Swapping residues in an antibody Fv against a DNA polymerase V subunit

The target is the autoproteolytic subunit of translesion error-prone DNA polymerase V from Oxalobacter, possibly just one domain of it.

Target sequence: MATVFPLPHTDSANSRIDLNDIFNIHKPSCFLLRVKGESMTGIGIFEGDTVVVDRSIPPRNSHIVVAAVNGRFLIRRLQKNRTTVRLLPENPAYRAIEPAQGEEMQVWGVVTACLKKLL

Starting Fv, numbered sequentially along each chain: VH: EVQLVESGGGLVQPGGSLRLSCAASGFTVSSYSIHWVRQAPGKGLEWVGALWTSGSTDYNSNLKSRFTISRDTSKNTVYLQMNSLRAEDTAVYYCARREDGGEILTFKYWGQGTLVTVSS VL: DIQMTQSPSSLSASVGDRVTITCRASESISIFLSWYQQKPGKAPKLLIYNANTLQSGVPSRFSGSGSGTDFTLTISSLQPEDFATYYCKQWIDLPFTFGQGTKVEIK

In silico complex, binder last:
């Protein structure tokens, strides 16, 4: 059975929750992108969802990132070890991407939130 | 020092074939994606396709399978093979490459272009 | 395919004028938009990428703005060397597509 908790905010008479404050959407480095495809469904990110991407966060191992590979933008989990970089799906129907095998790749930004519109 | 020089343009009849060359200097062609962009006389720019560093290709869907991009790394050259040419393929053809360390899909370096005229 | 529509198709302006060119995408492209300048007989030159980031060596009188579907290129004080045609290009999805161009003529 699911339980809801109030989001952290002051116990003052503040009557509004601002998602822009919670997810830092006002930062100039933050962008909203629409999800296409199904590579990340295993962690609850589906086609049509909106992700918050922050370009100011240095990409680290295990971050969910937006990356450009061969002219295509992808959402993947970054696997980053001392000398190895891979882009992992969260869906077994998809393969990992290993840019060290000649693929041109740029990590564009780190995904910090996924927003799902239910209506 | 990065230079791209297109060649191989000229007059060709409809239905004919032509191979364009993009000779690179100042860098190794296999280290960067190379893109072809064309411009019909008096018209705007149209992306034709790309050869990615892996050797795979993508093309504008409007060109079907009539065009093929390849490279010869020993000559440091990228080719655009154009078959079954039509009057609408008349254009100046450019090759382009990104800046070092820049955004990978922005075109800093361009050749001067080569004119292909398809006419009876 | 994502269609890019520029406005106006052409304009005439005097040296020193503020010039504004717009570009509209048929669907959201976030900030994945570049602006190019092309002079007659020459290859295009990259001016701006990521909607508002000025390419190295481009004069500061050029600026870009917008996100989503509506984008603007502004020249704050037009100079004689700015006579050219300007193109926007989206690069979020293949095929990459350009606007039809805006010709800027100097009186």

All structures and effects on binding here come from computer prediction, not from laboratory measurement.

The first design combines heavy-chain W52A and T53Q with light-chain I92K. W52 rests against target N70 and G71, T53 hydrogen-bonds to the backbone of target E104, and I92 grazes target F73. Predicted binding is much weaker, and no reliable complex emerges. Losing the large tryptophan surface is a plausible cause, though the three swaps cannot be separated.

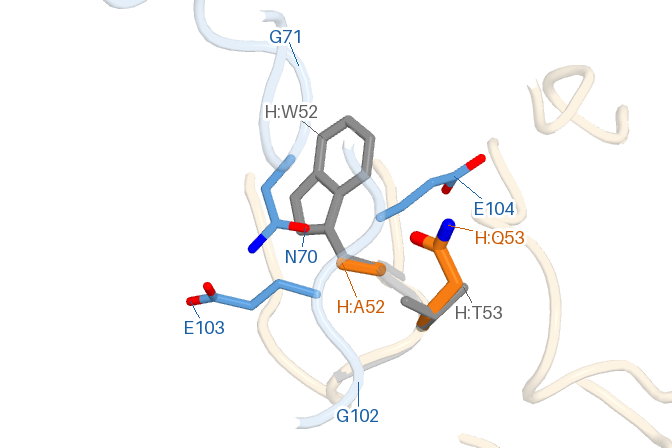
Heavy-chain W52A and T53Q laid onto the earlier pose near target N70, G71 and E104, with old side chains gray, new ones orange and target residues blue. Each close-up shows one of several predicted models, with close polar atoms joined by dashes; some don't hold up in repeat predictions, and the text doesn't count them.

Light-chain W91F shrinks a ring that leans on target F73. The predicted effect is positive, and this becomes the baseline. The phenylalanine only brushes F73, so the contacts do not explain the gain.

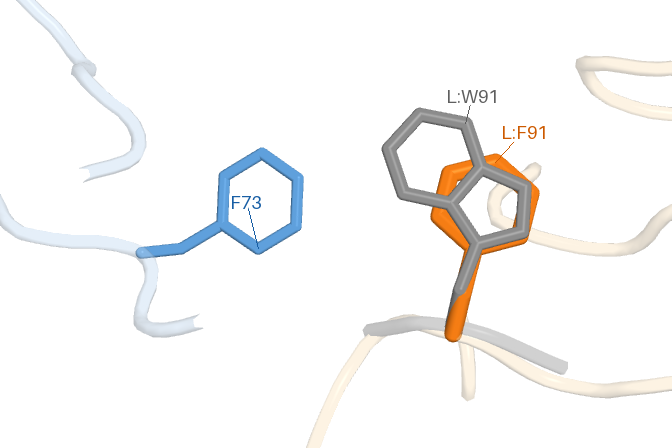
Light-chain W91F beside target F73.

Heavy-chain E103Q removes the charge from a residue that forms a salt bridge with target R55. Predicted binding is stronger, so the swap stays. Q103 now lies against target W108, as does light-chain F91, while light-chain I31 leaves it. Light-chain F32 also reaches target F31. A neutral amide probably suits this aromatic neighborhood better than a carboxylate, which is costly to strip of water.

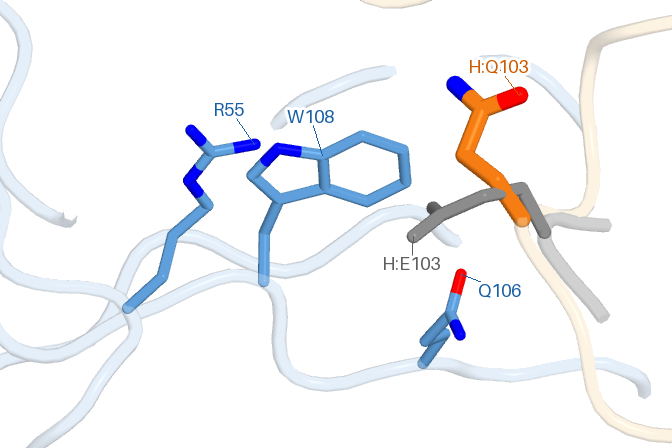
Heavy-chain E103Q with target R55, Q106 and W108.

Next come heavy-chain T53S, Q103D and L105F. T53 touches target E104 and bonds to the backbone there and at G102, Q103 sits on target W108, and L105 covers target G71 and F73. The set is predicted to be strongly deleterious. S53 keeps the hydrogen bonds but loses the packing, and D103 leaves W108, although F105 adds target A68. Restoring a negative charge at 103 may be part of the cost.

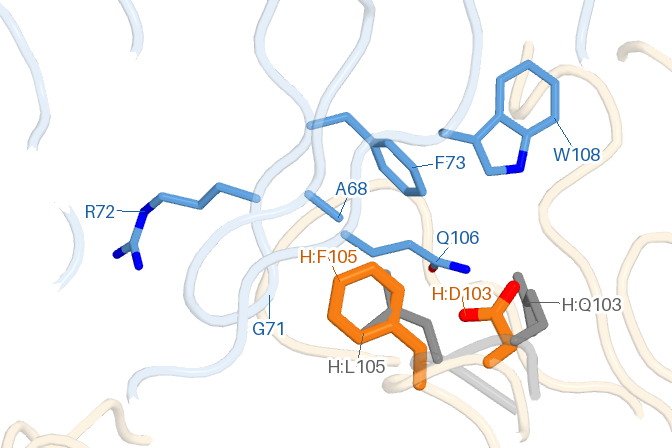
Heavy-chain L105F and Q103D among target A68, G71, F73, Q106 and W108.

Heavy-chain S54N and K108Y alter a serine that skims target N70 and E103 and a lysine with no lasting target contact. The predicted effect is strongly negative, with no dependable binding arrangement. The old contacts offer no explanation.

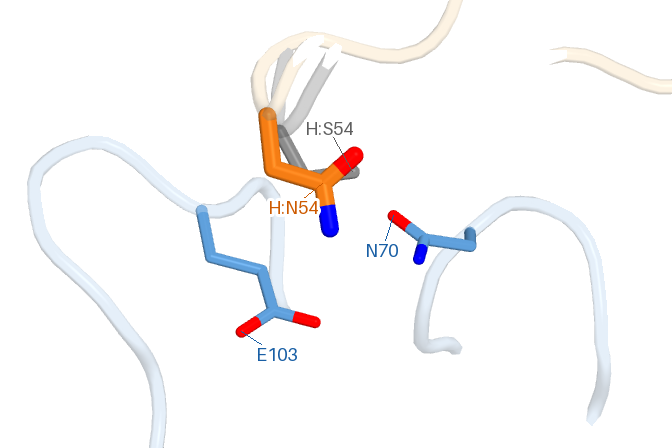
Heavy-chain S54N laid onto the earlier pose near target N70 and E103.

Another design makes heavy-chain S56D and L105I plus light-chain F91L. S56 grazes target N70, L105 meets target G71 and F73, and F91 meets target F73 and W108. Predicted binding is far weaker. D56 still only grazes N70, while I105 and L91 keep just faint contacts. The differently branched isoleucine and smaller leucine likely fill this hydrophobic patch less well.

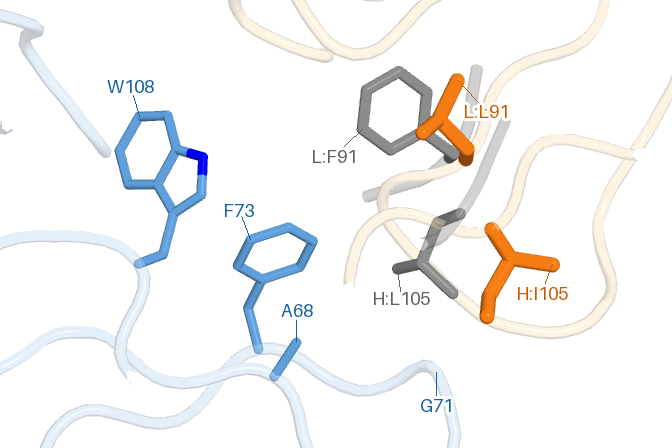
Heavy-chain L105I and light-chain F91L near target G71, F73 and W108.

Heavy-chain R98L replaces the arginine that forms a salt bridge with target E104. On its own, this is predicted to be highly deleterious, and the model finds no convincing complex. Leucine offers neither charge nor hydrogen bonds, which suggests that pairing with E104 anchors the interface.

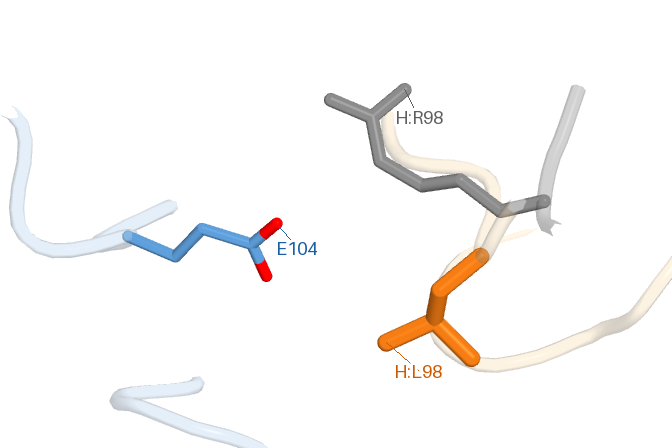
Heavy-chain R98L with target E104.

Heavy-chain D58E and light-chain D93I change two aspartates, paired with target R72 and K36 respectively. Predicted binding is again much weaker, without a trustworthy pose. Glutamate keeps the charge but extends its reach, whereas isoleucine removes it, and either could upset a salt bridge.

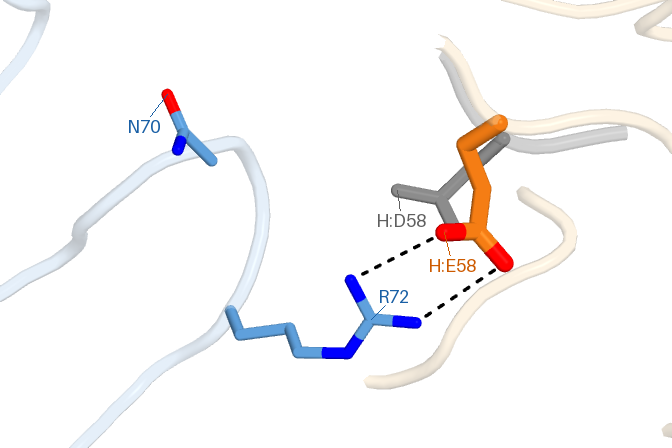
Heavy-chain D58E near target N70 and R72.

Heavy-chain I104L comes with light-chain S30N and I92L. I104 contacts target A68 and Q106, S30 bonds to the backbone of target L32 and touches L33, and I92 skims target L33 and F73. The predicted effect is strongly negative. L104 spreads onto target F73 and W108, and N30 bonds to the backbone of target R34 instead. Heavy-chain Q103 and light-chain F91 both lose W108, so the new contacts may displace more useful ones.

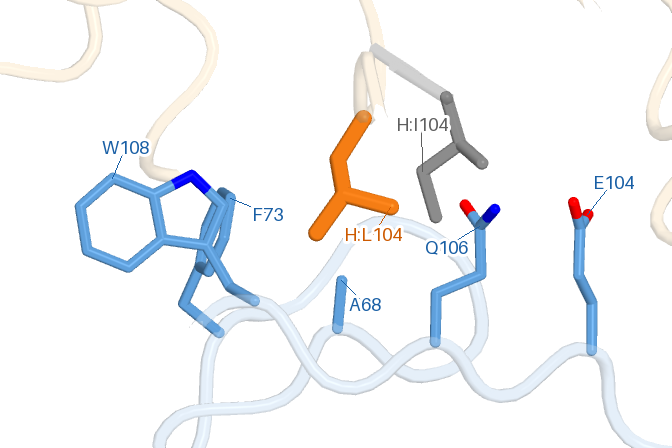
Heavy-chain I104L among target A68, F73, Q106 and W108.

Heavy-chain S54N returns, now with light-chain F96W. S54 lightly touches target N70 and E103, and F96 lightly touches target G71. This pair is predicted to be beneficial and joins the baseline. N54 hydrogen-bonds to N70 and rests on E103, heavy-chain S56 also bonds to N70, and W96 remains marginal. The added polar contacts may help, and K108Y now looks the likelier problem in the earlier pairing, though neither point is isolated.

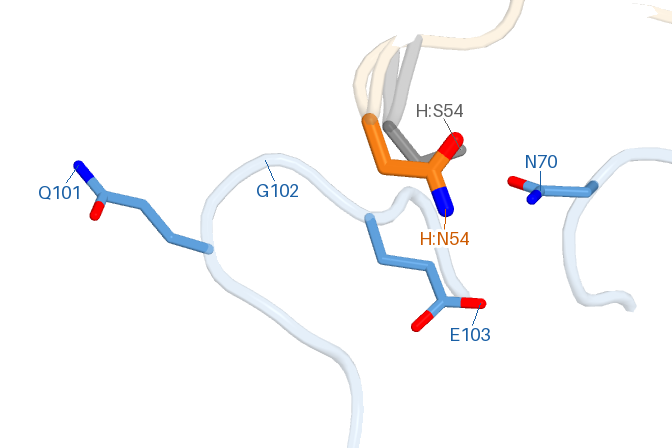
Heavy-chain S54N with target N70, G102 and E103.

Heavy-chain S33G and G102T change residues that, in this baseline, only brush target E104 and Q106 respectively. The pair is predicted to be roughly neutral and is not carried forward. G33 bonds to E104 through its backbone, which needs no side chain, and T102 still only brushes Q106.

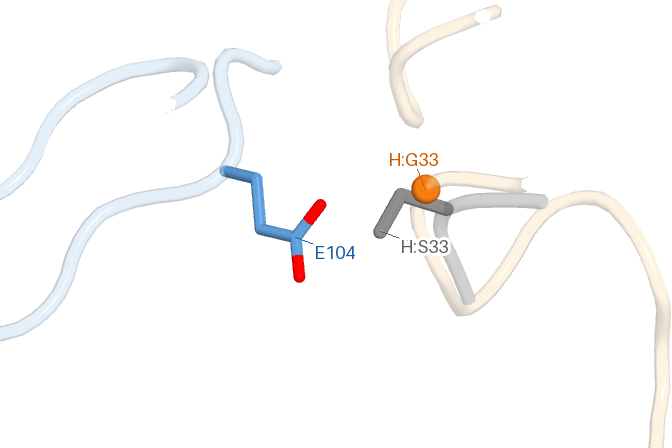
Heavy-chain S33G beside target E104.

Heavy-chain T53S is then combined with light-chain F32W and L94K. T53 holds target G102 and E104, F32 nestles among target F31, F73 and W108, and L94 lies along target R72. Predicted binding is far weaker, and the placement becomes unreliable. Tryptophan might crowd the aromatic cluster, and lysine might repel R72.

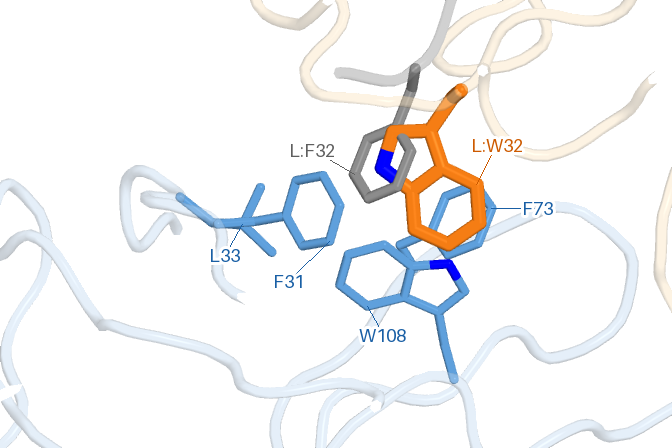
Light-chain F32W among target F31, F73 and W108.

The next design has heavy-chain S31G with light-chain N50P and I92L. S31 has no stable target contact, N50 rests on target W108, and I92 grazes target L33 and F73. The predicted effect is positive, and all three are kept. G31 skims target G102 and E104, P50 stays on W108, joined by light-chain Y49, and L92 settles onto F73. Better nonpolar coverage of these rings plausibly outweighs the loss of heavy-chain Q103's contact with W108 and both hydrogen bonds to target N70.

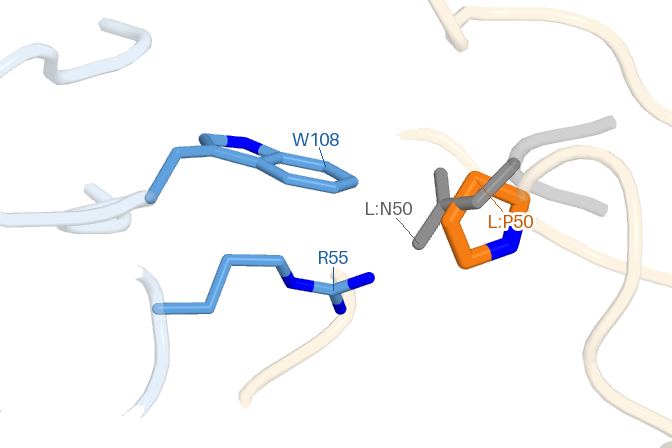
Light-chain N50P with target R55 and W108.

Light-chain F32D puts an acid in place of the ring touching target F31, F73 and W108. This single swap is predicted to be severely deleterious, leaving no credible complex. A small, charged side chain presumably cannot fill the space between three aromatic residues.

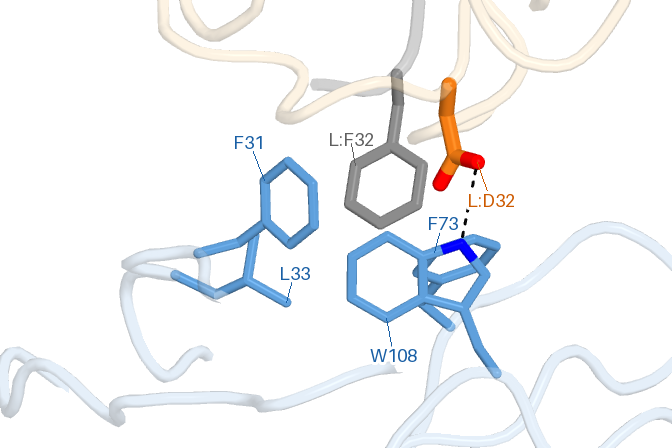
Light-chain F32D among target F31, F73 and W108.

Heavy-chain Y32E accompanies light-chain S30A and L94K. Y32 brushes target E104, S30 bonds to the backbone of target L32, and L94 lies against target R72. Predicted binding is weaker, so the baseline stands. E32 makes no lasting contact, A30 loses the hydrogen bond, and K94 leaves R72, as does heavy-chain D58. Placing like charges near E104 and R72 may contribute.

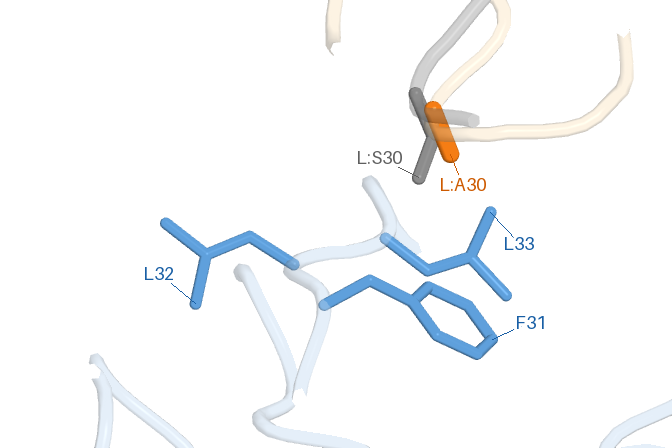
Light-chain S30A near target F31, L32 and L33.

The best design overall carries heavy-chain S31G, S54N and E103Q with light-chain N50P, W91F, I92L and F96W. Its predicted binding is much stronger than that of the starting Fv, and its interface is modelled with confidence.

Final sequence: VH: EVQLVESGGGLVQPGGSLRLSCAASGFTVSGYSIHWVRQAPGKGLEWVGALWTNGSTDYNSNLKSRFTISRDTSKNTVYLQMNSLRAEDTAVYYCARREDGGQILTFKYWGQGTLVTVSS VL: DIQMTQSPSSLSASVGDRVTITCRASESISIFLSWYQQKPGKAPKLLIYPANTLQSGVPSRFSGSGSGTDFTLTISSLQPEDFATYYCKQFLDLPWTFGQGTKVEIK

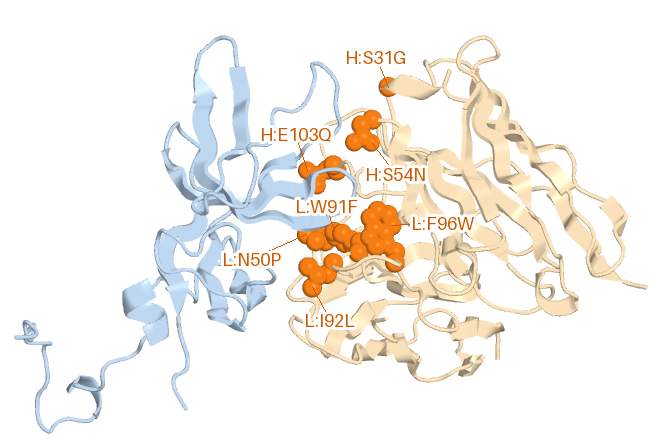
The whole final complex, with the target pale blue, the binder pale orange and side chains that differ from the start as orange spheres.

For this target, the predictions favor nonpolar coverage of its F31, F73 and W108. Light-chain F32 is central, supported by light-chain I31, Y49, P50, F91 and L92 and heavy-chain L105. Target E104 calls for the positive charge of heavy-chain R98, while neutral glutamine is preferred at heavy-chain 103, where it ends up bonding to target Q106.

With less certainty, because these changed only in groups, the predictions favor keeping heavy-chain W52, T53 and I104, a hydroxyl at light-chain 30, and aspartates at heavy-chain 58 and light-chain 93 facing target R72 and K36. They argue against acids near the aromatic patch, lysine beside target R72, and assuming that a similar side chain or an extra contact will be harmless.